The target is the DUF952 domain-containing protein from Pseudoalteromonas phenolica.

Target sequence: MKSAIYLILPRTQVADVLAQPFYITPSIESEGFIHACSELQIDYVVARFYEDKGPLALLKVDPDLITAEVKYEGATNNPELGLFPHIYGPLNTSAVVEVSELKYQ

Starting nanobody, numbered sequentially along the chain: QVQLQESGGGLVQPGGSLRLSCAASGFTKKRTLNSWVRQAPGEGREWVSSIPPRNGDPFYAKSVKGRFTIARDNVKNTLYLLMDSLKSDDTAVYYCAKVHSDRGVDTDSWGQGTQVTVSS

The two are predicted to dock like this:
């Protein structure tokens, strides 16, 4: 598997999300894609967007199994983080290869 | 309850074209992607294309981009899938669906689908 991409969501939502064949987020409407991250970007994303959001889960996704287009776009002020994967369409949940818990940080 | 009725399928030769239609007997909701999904025998359901409810570009599965076009007629409450350059791998039952950002696919709205068969 090439570099995996990751989705972050509350642990309480995981079962419902994976029971559906497709997953989308409100960003599809507002921005035109689903936000995802590489492994090196996980801590940055959690700190910026998921502070005080309760227990989190991490969905590991195999990009070779994603039916939608994935584009690497955007950046932070930290160039070592690189560009972020954006999923242009619904995510087929069959592309999720691993679910893990994010420890409190 | 909202019902979705798919039509326009048929038997075509490779390279052929079809236009699928989906009549929605309901309403337009925010946070919903009007979508086409297909299912080949022995396979799970595969997302094909979606169009956002208001502003934004349509989305296409990599396998159909450049060959299929999704369109919506808000006056007739009809969703279309224009399929060109059909291949045998496109053989499937095609469904229209609503995909919600907060609860996924609305399973109560699945119709019977419309069969597309691309003969070898």
């Amino acid at each position: 598997m090439k570099s995996a991409i990751y989705l972050i969501l509350p642990r309480t939502q995981v079962a419902d999300v994976l029971a559906q064949p497709f997953y989308i987020t409100p960003s599809i409407e507002s921005e035109g894609f689903i936000h995802a991250c590489s492994e090196l970007q996980i801590d940055y994303v959690v700190a910026r967007f998921y502070e005080d959001k309760g227990p989190l889960a991490l969905l590991k996704v195999d990009p070779d199994l994603i039916t939608a287009e994935v584009k690497y776009e955007g950046a932070t002020n930290n160039p070592e983080l690189g560009l972020f994967p954006h999923i242009y369409g619904p995510l087929n949940t069959s592309a999720v290869v691993e679910v893990s818990e994010l420890k409190y940080q | 309850q909202v019902q979705l009725q798919e039509s326009g399928g048929g038997l075509v030769q490779p390279g052929g074209s079809l236009r699928l239609s989906c009549a929605a007997s309901g309403f337009t909701k925010k946070r919903t992607l009007n979508s086409w999904v297909r299912q080949a025998p022995g396979e799970g359901r595969e997302w094909v294309s979606s169009i956002p409810p208001r502003n934004g570009d349509p989305f296409y599965a990599k396998s159909v981009k450049g060959r299929f076009t999704i369109a919506r007629d808000n006056v007739k409450n009809t969703l279309y899938l224009l399929m060109d350059s059909l291949k045998s791998d496109d053989t499937a039952v095609y469904y229209c669906a609503k995909v919600h950002s907060d609860r996924g696919v609305d399973t109560d709205s699945w119709g019977q689908g419309t069969q597309v068969t691309v003969s070898s």

All structures and outcomes here are computed rather than measured, with each effect judged at the interface of a predicted complex.

The first trial changes D to T at position 106, in the binder's CDR3, and is predicted to be beneficial. D106 has no stable contact, and T106 only grazes target Q20, while binder V105 stops packing against target P21 and F22. These contacts do not explain the gain, though shedding a charge beside the interface may help. This design becomes the template, the running best on which new mutations are made.

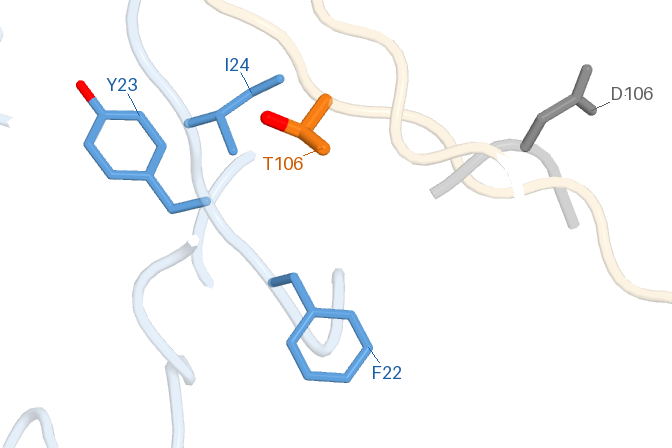
D to T at position 106 is shown with the old side chain in gray, the new one in orange, and target F22, Y23 and I24 in blue. The close-ups each come from a single predicted structure, whose polar contacts are dashed; the text counts only contacts that most of the models share.

Trial 2 changes L to F at position 33, in CDR1, with a strongly deleterious predicted effect. L33 nestles against target I24, I28 and P90. F33 keeps I24 and I28 but loses P90, and a new contact between binder R54 and target E29 does not compensate. Both side chains are hydrophobic, so the problem is probably shape.

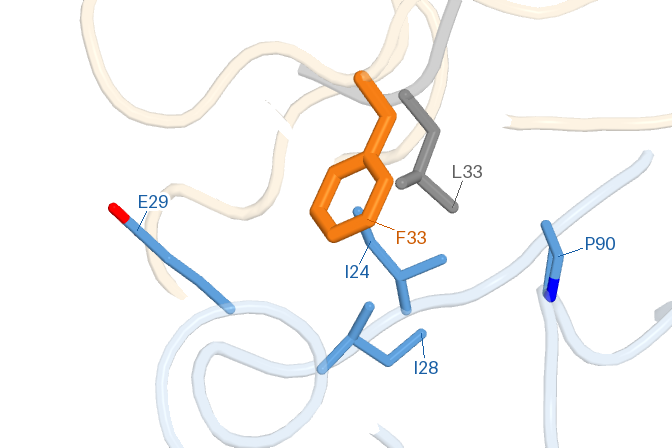
L to F at position 33 is shown with target I24, I28, E29 and P90.

In trial 3, R to S at position 31 of CDR1 is predicted to be neutral. R31 only brushes target I24, P26 and E29. S31 hydrogen-bonds to E29 through its backbone, and binder V105 regains target F22, but with no net benefit the template keeps R31.

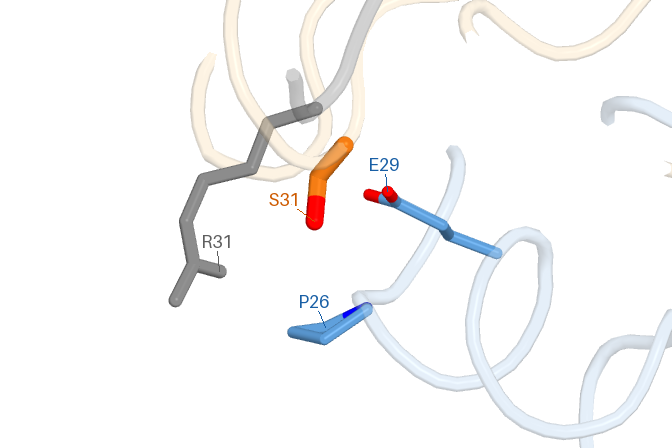
R to S at position 31 appears beside target P26 and E29.

Trial 4, T to V at position 106, is predicted to be deleterious. Valine trades the light touch on target Q20 for packing against P21 and F22, while binder W47 loses target T67. The two side chains are similar in size, which suggests that threonine's hydroxyl is useful here.

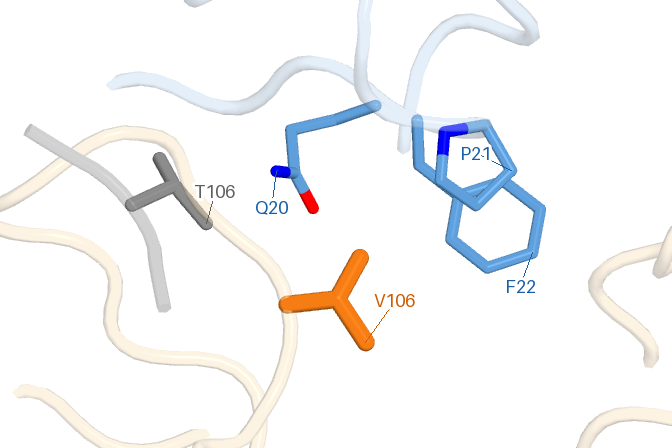
T to V at position 106 is drawn with target Q20, P21 and F22.

For trial 5, S to F at position 101 in CDR3, the prediction is deleterious. S101 rests on target I24, and F101 also reaches I28. However, the binder shifts, and its L33 loses target I24, I28 and P90. The ring seems to compete for a surface that leucine already covers.

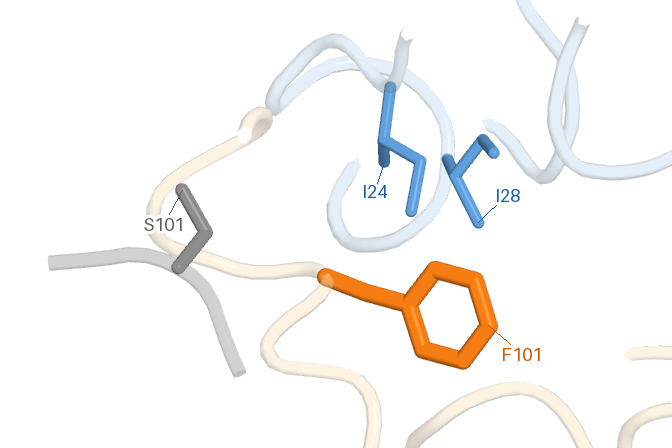
S to F at position 101 is shown with target I24 and I28.

Trial 6 changes R to N at position 31 and is predicted to be neutral. Like serine, asparagine replaces arginine's glancing contacts with a backbone hydrogen bond to target E29. Such a bond needs no particular side chain, which may explain why the two behave alike. R31 stays.

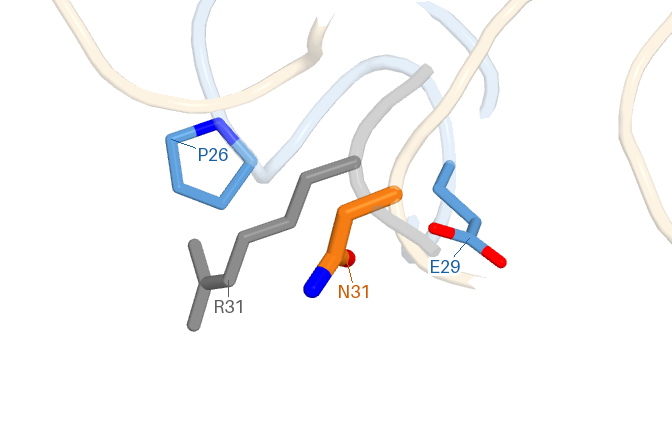
R to N at position 31 appears with target P26 and E29.

Trial 7 pairs G to V at position 104 with V to N at position 105, both in CDR3, and the predicted effect is neutral. Position 104, previously unengaged, now meets target D16 and V17, and position 105 goes from grazing D16 to packing against Q20. Binder T106 gains hydrogen bonds to target Q20 and F22, but binder L33 loses target P90. The gains and the loss may cancel, and neither mutation is kept.

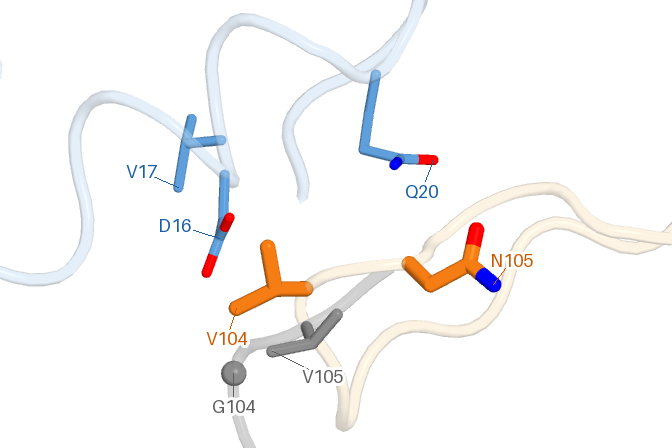
G to V at position 104 and V to N at position 105 are shown with target D16, V17 and Q20.

In trial 8, S to T at position 50 of CDR2 is predicted to be deleterious. Either residue only skims target P90. Elsewhere, binder L33 loses target I24 and P90, and binder S101 moves from target I24 to E29. The added methyl group may unsettle the surrounding packing.

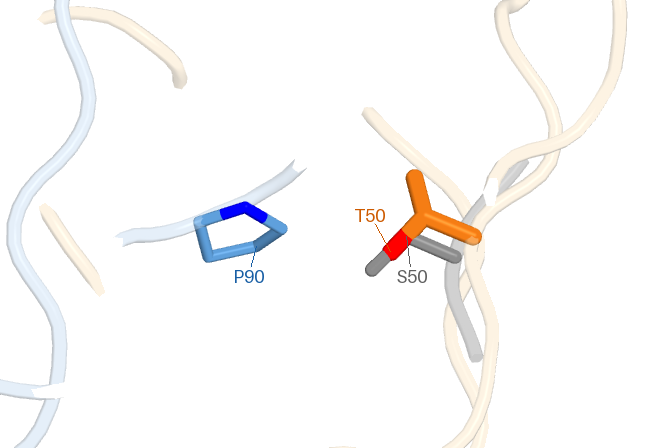
S to T at position 50 is drawn beside target P90.

Trial 9 changes L to V at position 33, which is predicted to be strongly deleterious. Valine retains target I24 but loses I28 and P90. With both a larger and a smaller hydrophobic residue faring badly, leucine appears to have the length and shape to span this patch.

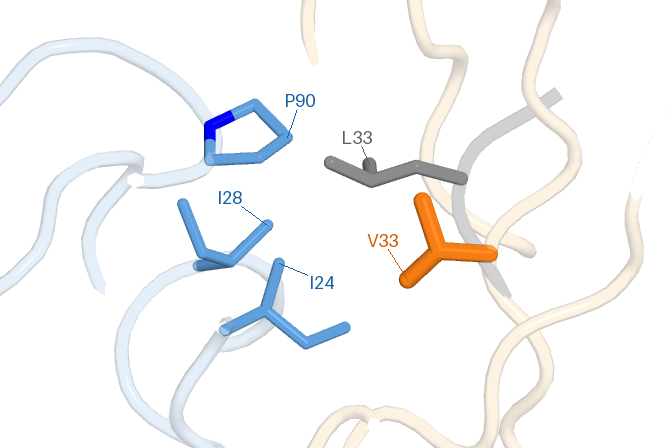
L to V at position 33 appears with target I24, I28 and P90.

For trial 10, F to W at position 59 in CDR2, the predicted effect is deleterious. Both rings lie against target I28, G32, Y88 and G89, so the contacts do not account for the difference. The larger indole may simply fit less comfortably.

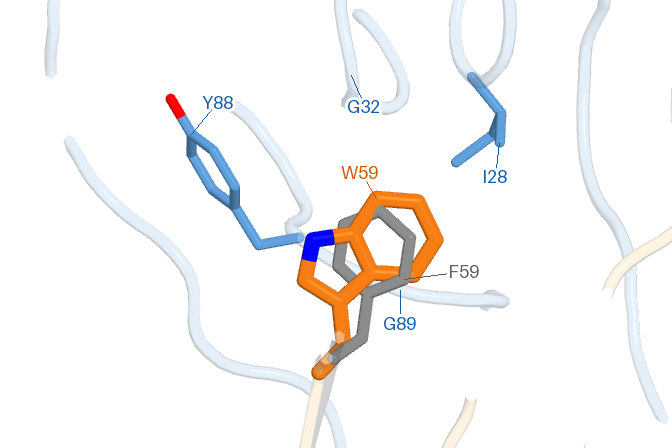
F to W at position 59 is shown with target I28, G32, Y88 and G89.

Trial 11 combines R to F at position 31 with L to D at position 33, and the pair is predicted to be strongly deleterious. Neither new residue holds a contact. The binder shifts, and its V37, W47 and S101 lose target F22, T67 and I24, respectively. A charge facing leucine's hydrophobic patch is a likely cause, although the two mutations are not tested separately.

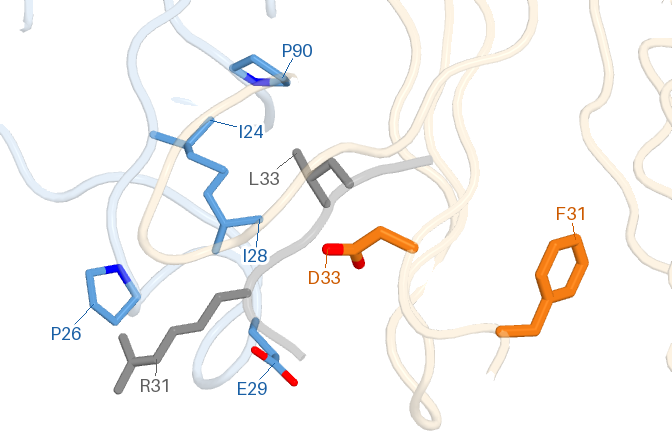
R to F at position 31 and L to D at position 33 appear with target I24, P26, I28, E29 and P90.

Trial 12, V to F at position 99 in CDR3, is predicted to be beneficial. V99 contacts target F22 and I24, whereas F99 contacts F22 and P90. The ring plausibly fills more of the space between these nonpolar residues. F99 joins T106 in the template.

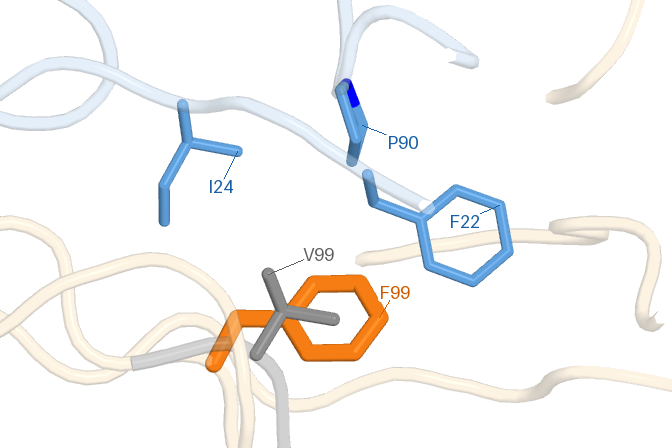
V to F at position 99 is drawn with target F22, I24 and P90.

Trial 13 changes T to G at position 32 in CDR1 and D to I at position 108 in CDR3, with a beneficial predicted result. Neither original residue has a lasting contact. Now the backbone of binder G32 hydrogen-bonds to target E29, I108 covers target P21 and F22, and binder T106 also gains target F22. Glycine may let the loop adjust while isoleucine adds hydrophobic packing, but neither can be credited alone. Both enter the template.

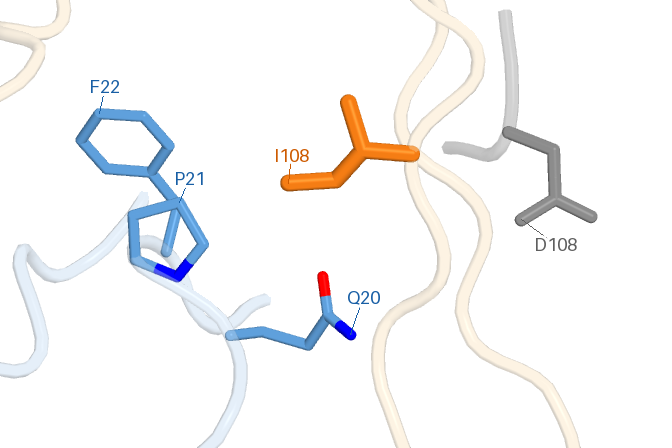
D to I at position 108 is shown with target Q20, P21 and F22.

In trial 14, H to D at position 100 of CDR3 is predicted to be neutral. Both residues merely brush target I24, consistent with a peripheral role. Binder P53 stops packing against target E29, as do binder K62 and K65 against target E69, at no evident cost. The template keeps H100.

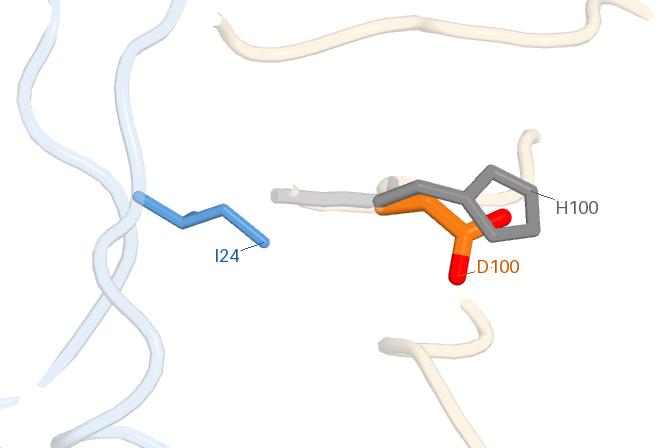
H to D at position 100 appears beside target I24.

Trial 15 combines F to Y at position 99 with T to P at position 106, and the prediction is deleterious. In the current template, T106 lies along target F22, Y23 and I24 and hydrogen-bonds to the I24 backbone. Proline, which cannot donate that bond, instead meets target D16, V17 and Q20. Y99 bonds to the I24 backbone itself and trades target P90 for Y23. Among other rearrangements, binder G32 loses its bond to target E29, while binder R54 gains a salt bridge there. Either mutation could be responsible.

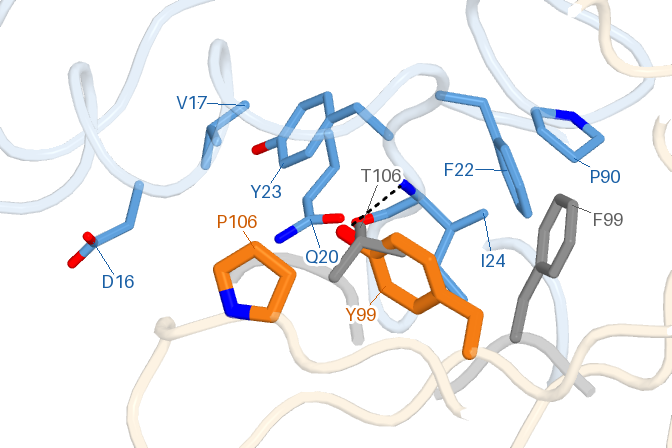
F to Y at position 99 and T to P at position 106 are drawn with target D16, V17, Q20, F22, Y23, I24 and P90.

Trial 16 changes T to I at position 106 and I to S at position 108, together predicted to be deleterious. I106 keeps target Y23 and I24 but loses F22 and the hydrogen bond. S108 gives up target P21 and F22, and binder F99 loses target I24 and P90. Both the missing hydroxyl at 106 and the reduced packing may contribute.

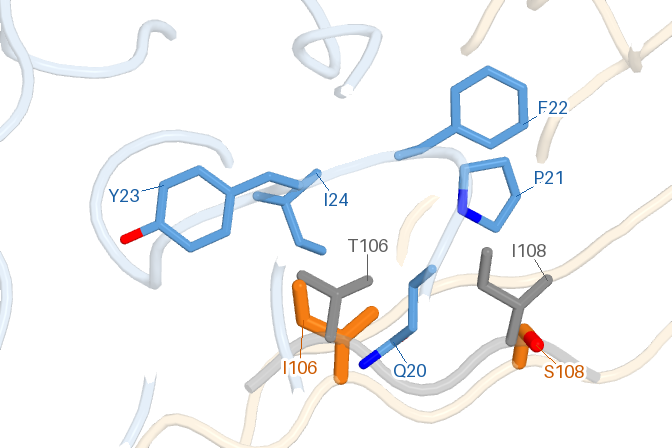
T to I at position 106 and I to S at position 108 appear with target Q20 through I24.

For trial 17, S to A at position 101, the predicted effect is neutral. Alanine sits against target I24, T25 and P26 just as serine does, although binder K62 and K65 lose their packing with target E69. Given the earlier result with phenylalanine, small size seems to matter more here than the hydroxyl. S101 stays.

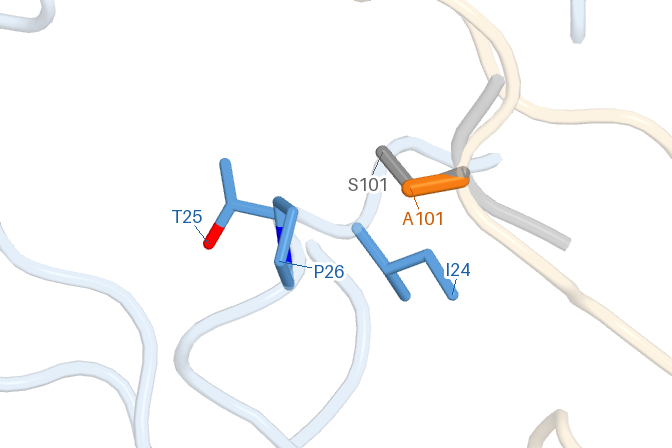
S to A at position 101 is shown with target I24, T25 and P26.

The best design overall is the template from trial 13, carrying G32, F99, T106 and I108. It is predicted to be far better than the starting nanobody, and its interface is modelled with confidence.

Final sequence: QVQLQESGGGLVQPGGSLRLSCAASGFTKKRGLNSWVRQAPGEGREWVSSIPPRNGDPFYAKSVKGRFTIARDNVKNTLYLLMDSLKSDDTAVYYCAKFHSDRGVTTISWGQGTQVTVSS

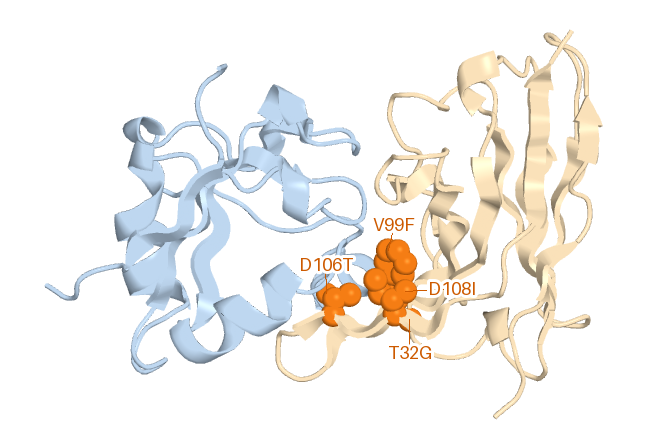
The final complex is shown with the target in pale blue, the binder in pale orange, and side chains that differ from the start as orange spheres.

The predictions favor a binder that closely covers the nonpolar surface formed by target P21, F22, I24, I28 and P90. On the binder, that means leucine at 33, phenylalanine at 59 and 99, and a small residue at 101. Threonine suits position 106, where it can both pack and hydrogen-bond to the target backbone. Isoleucine at 108 and glycine at 32 are favored as a pair.

The binder's framework also carries part of the modelled interface, though no trial tests it. Its V37, R45, W47 and W110 gather around target F22, its K62 hydrogen-bonds to the backbone of target I66 and T67, and its K65 forms a salt bridge with target E69.

The predictions argue against replacing binder L33, adding bulk at 50, 59 or 101, or placing aspartate or valine at 106. Extra contacts at 31, 104 and 105 bring no clear benefit, so a new contact is best judged together with what happens to the packing around it.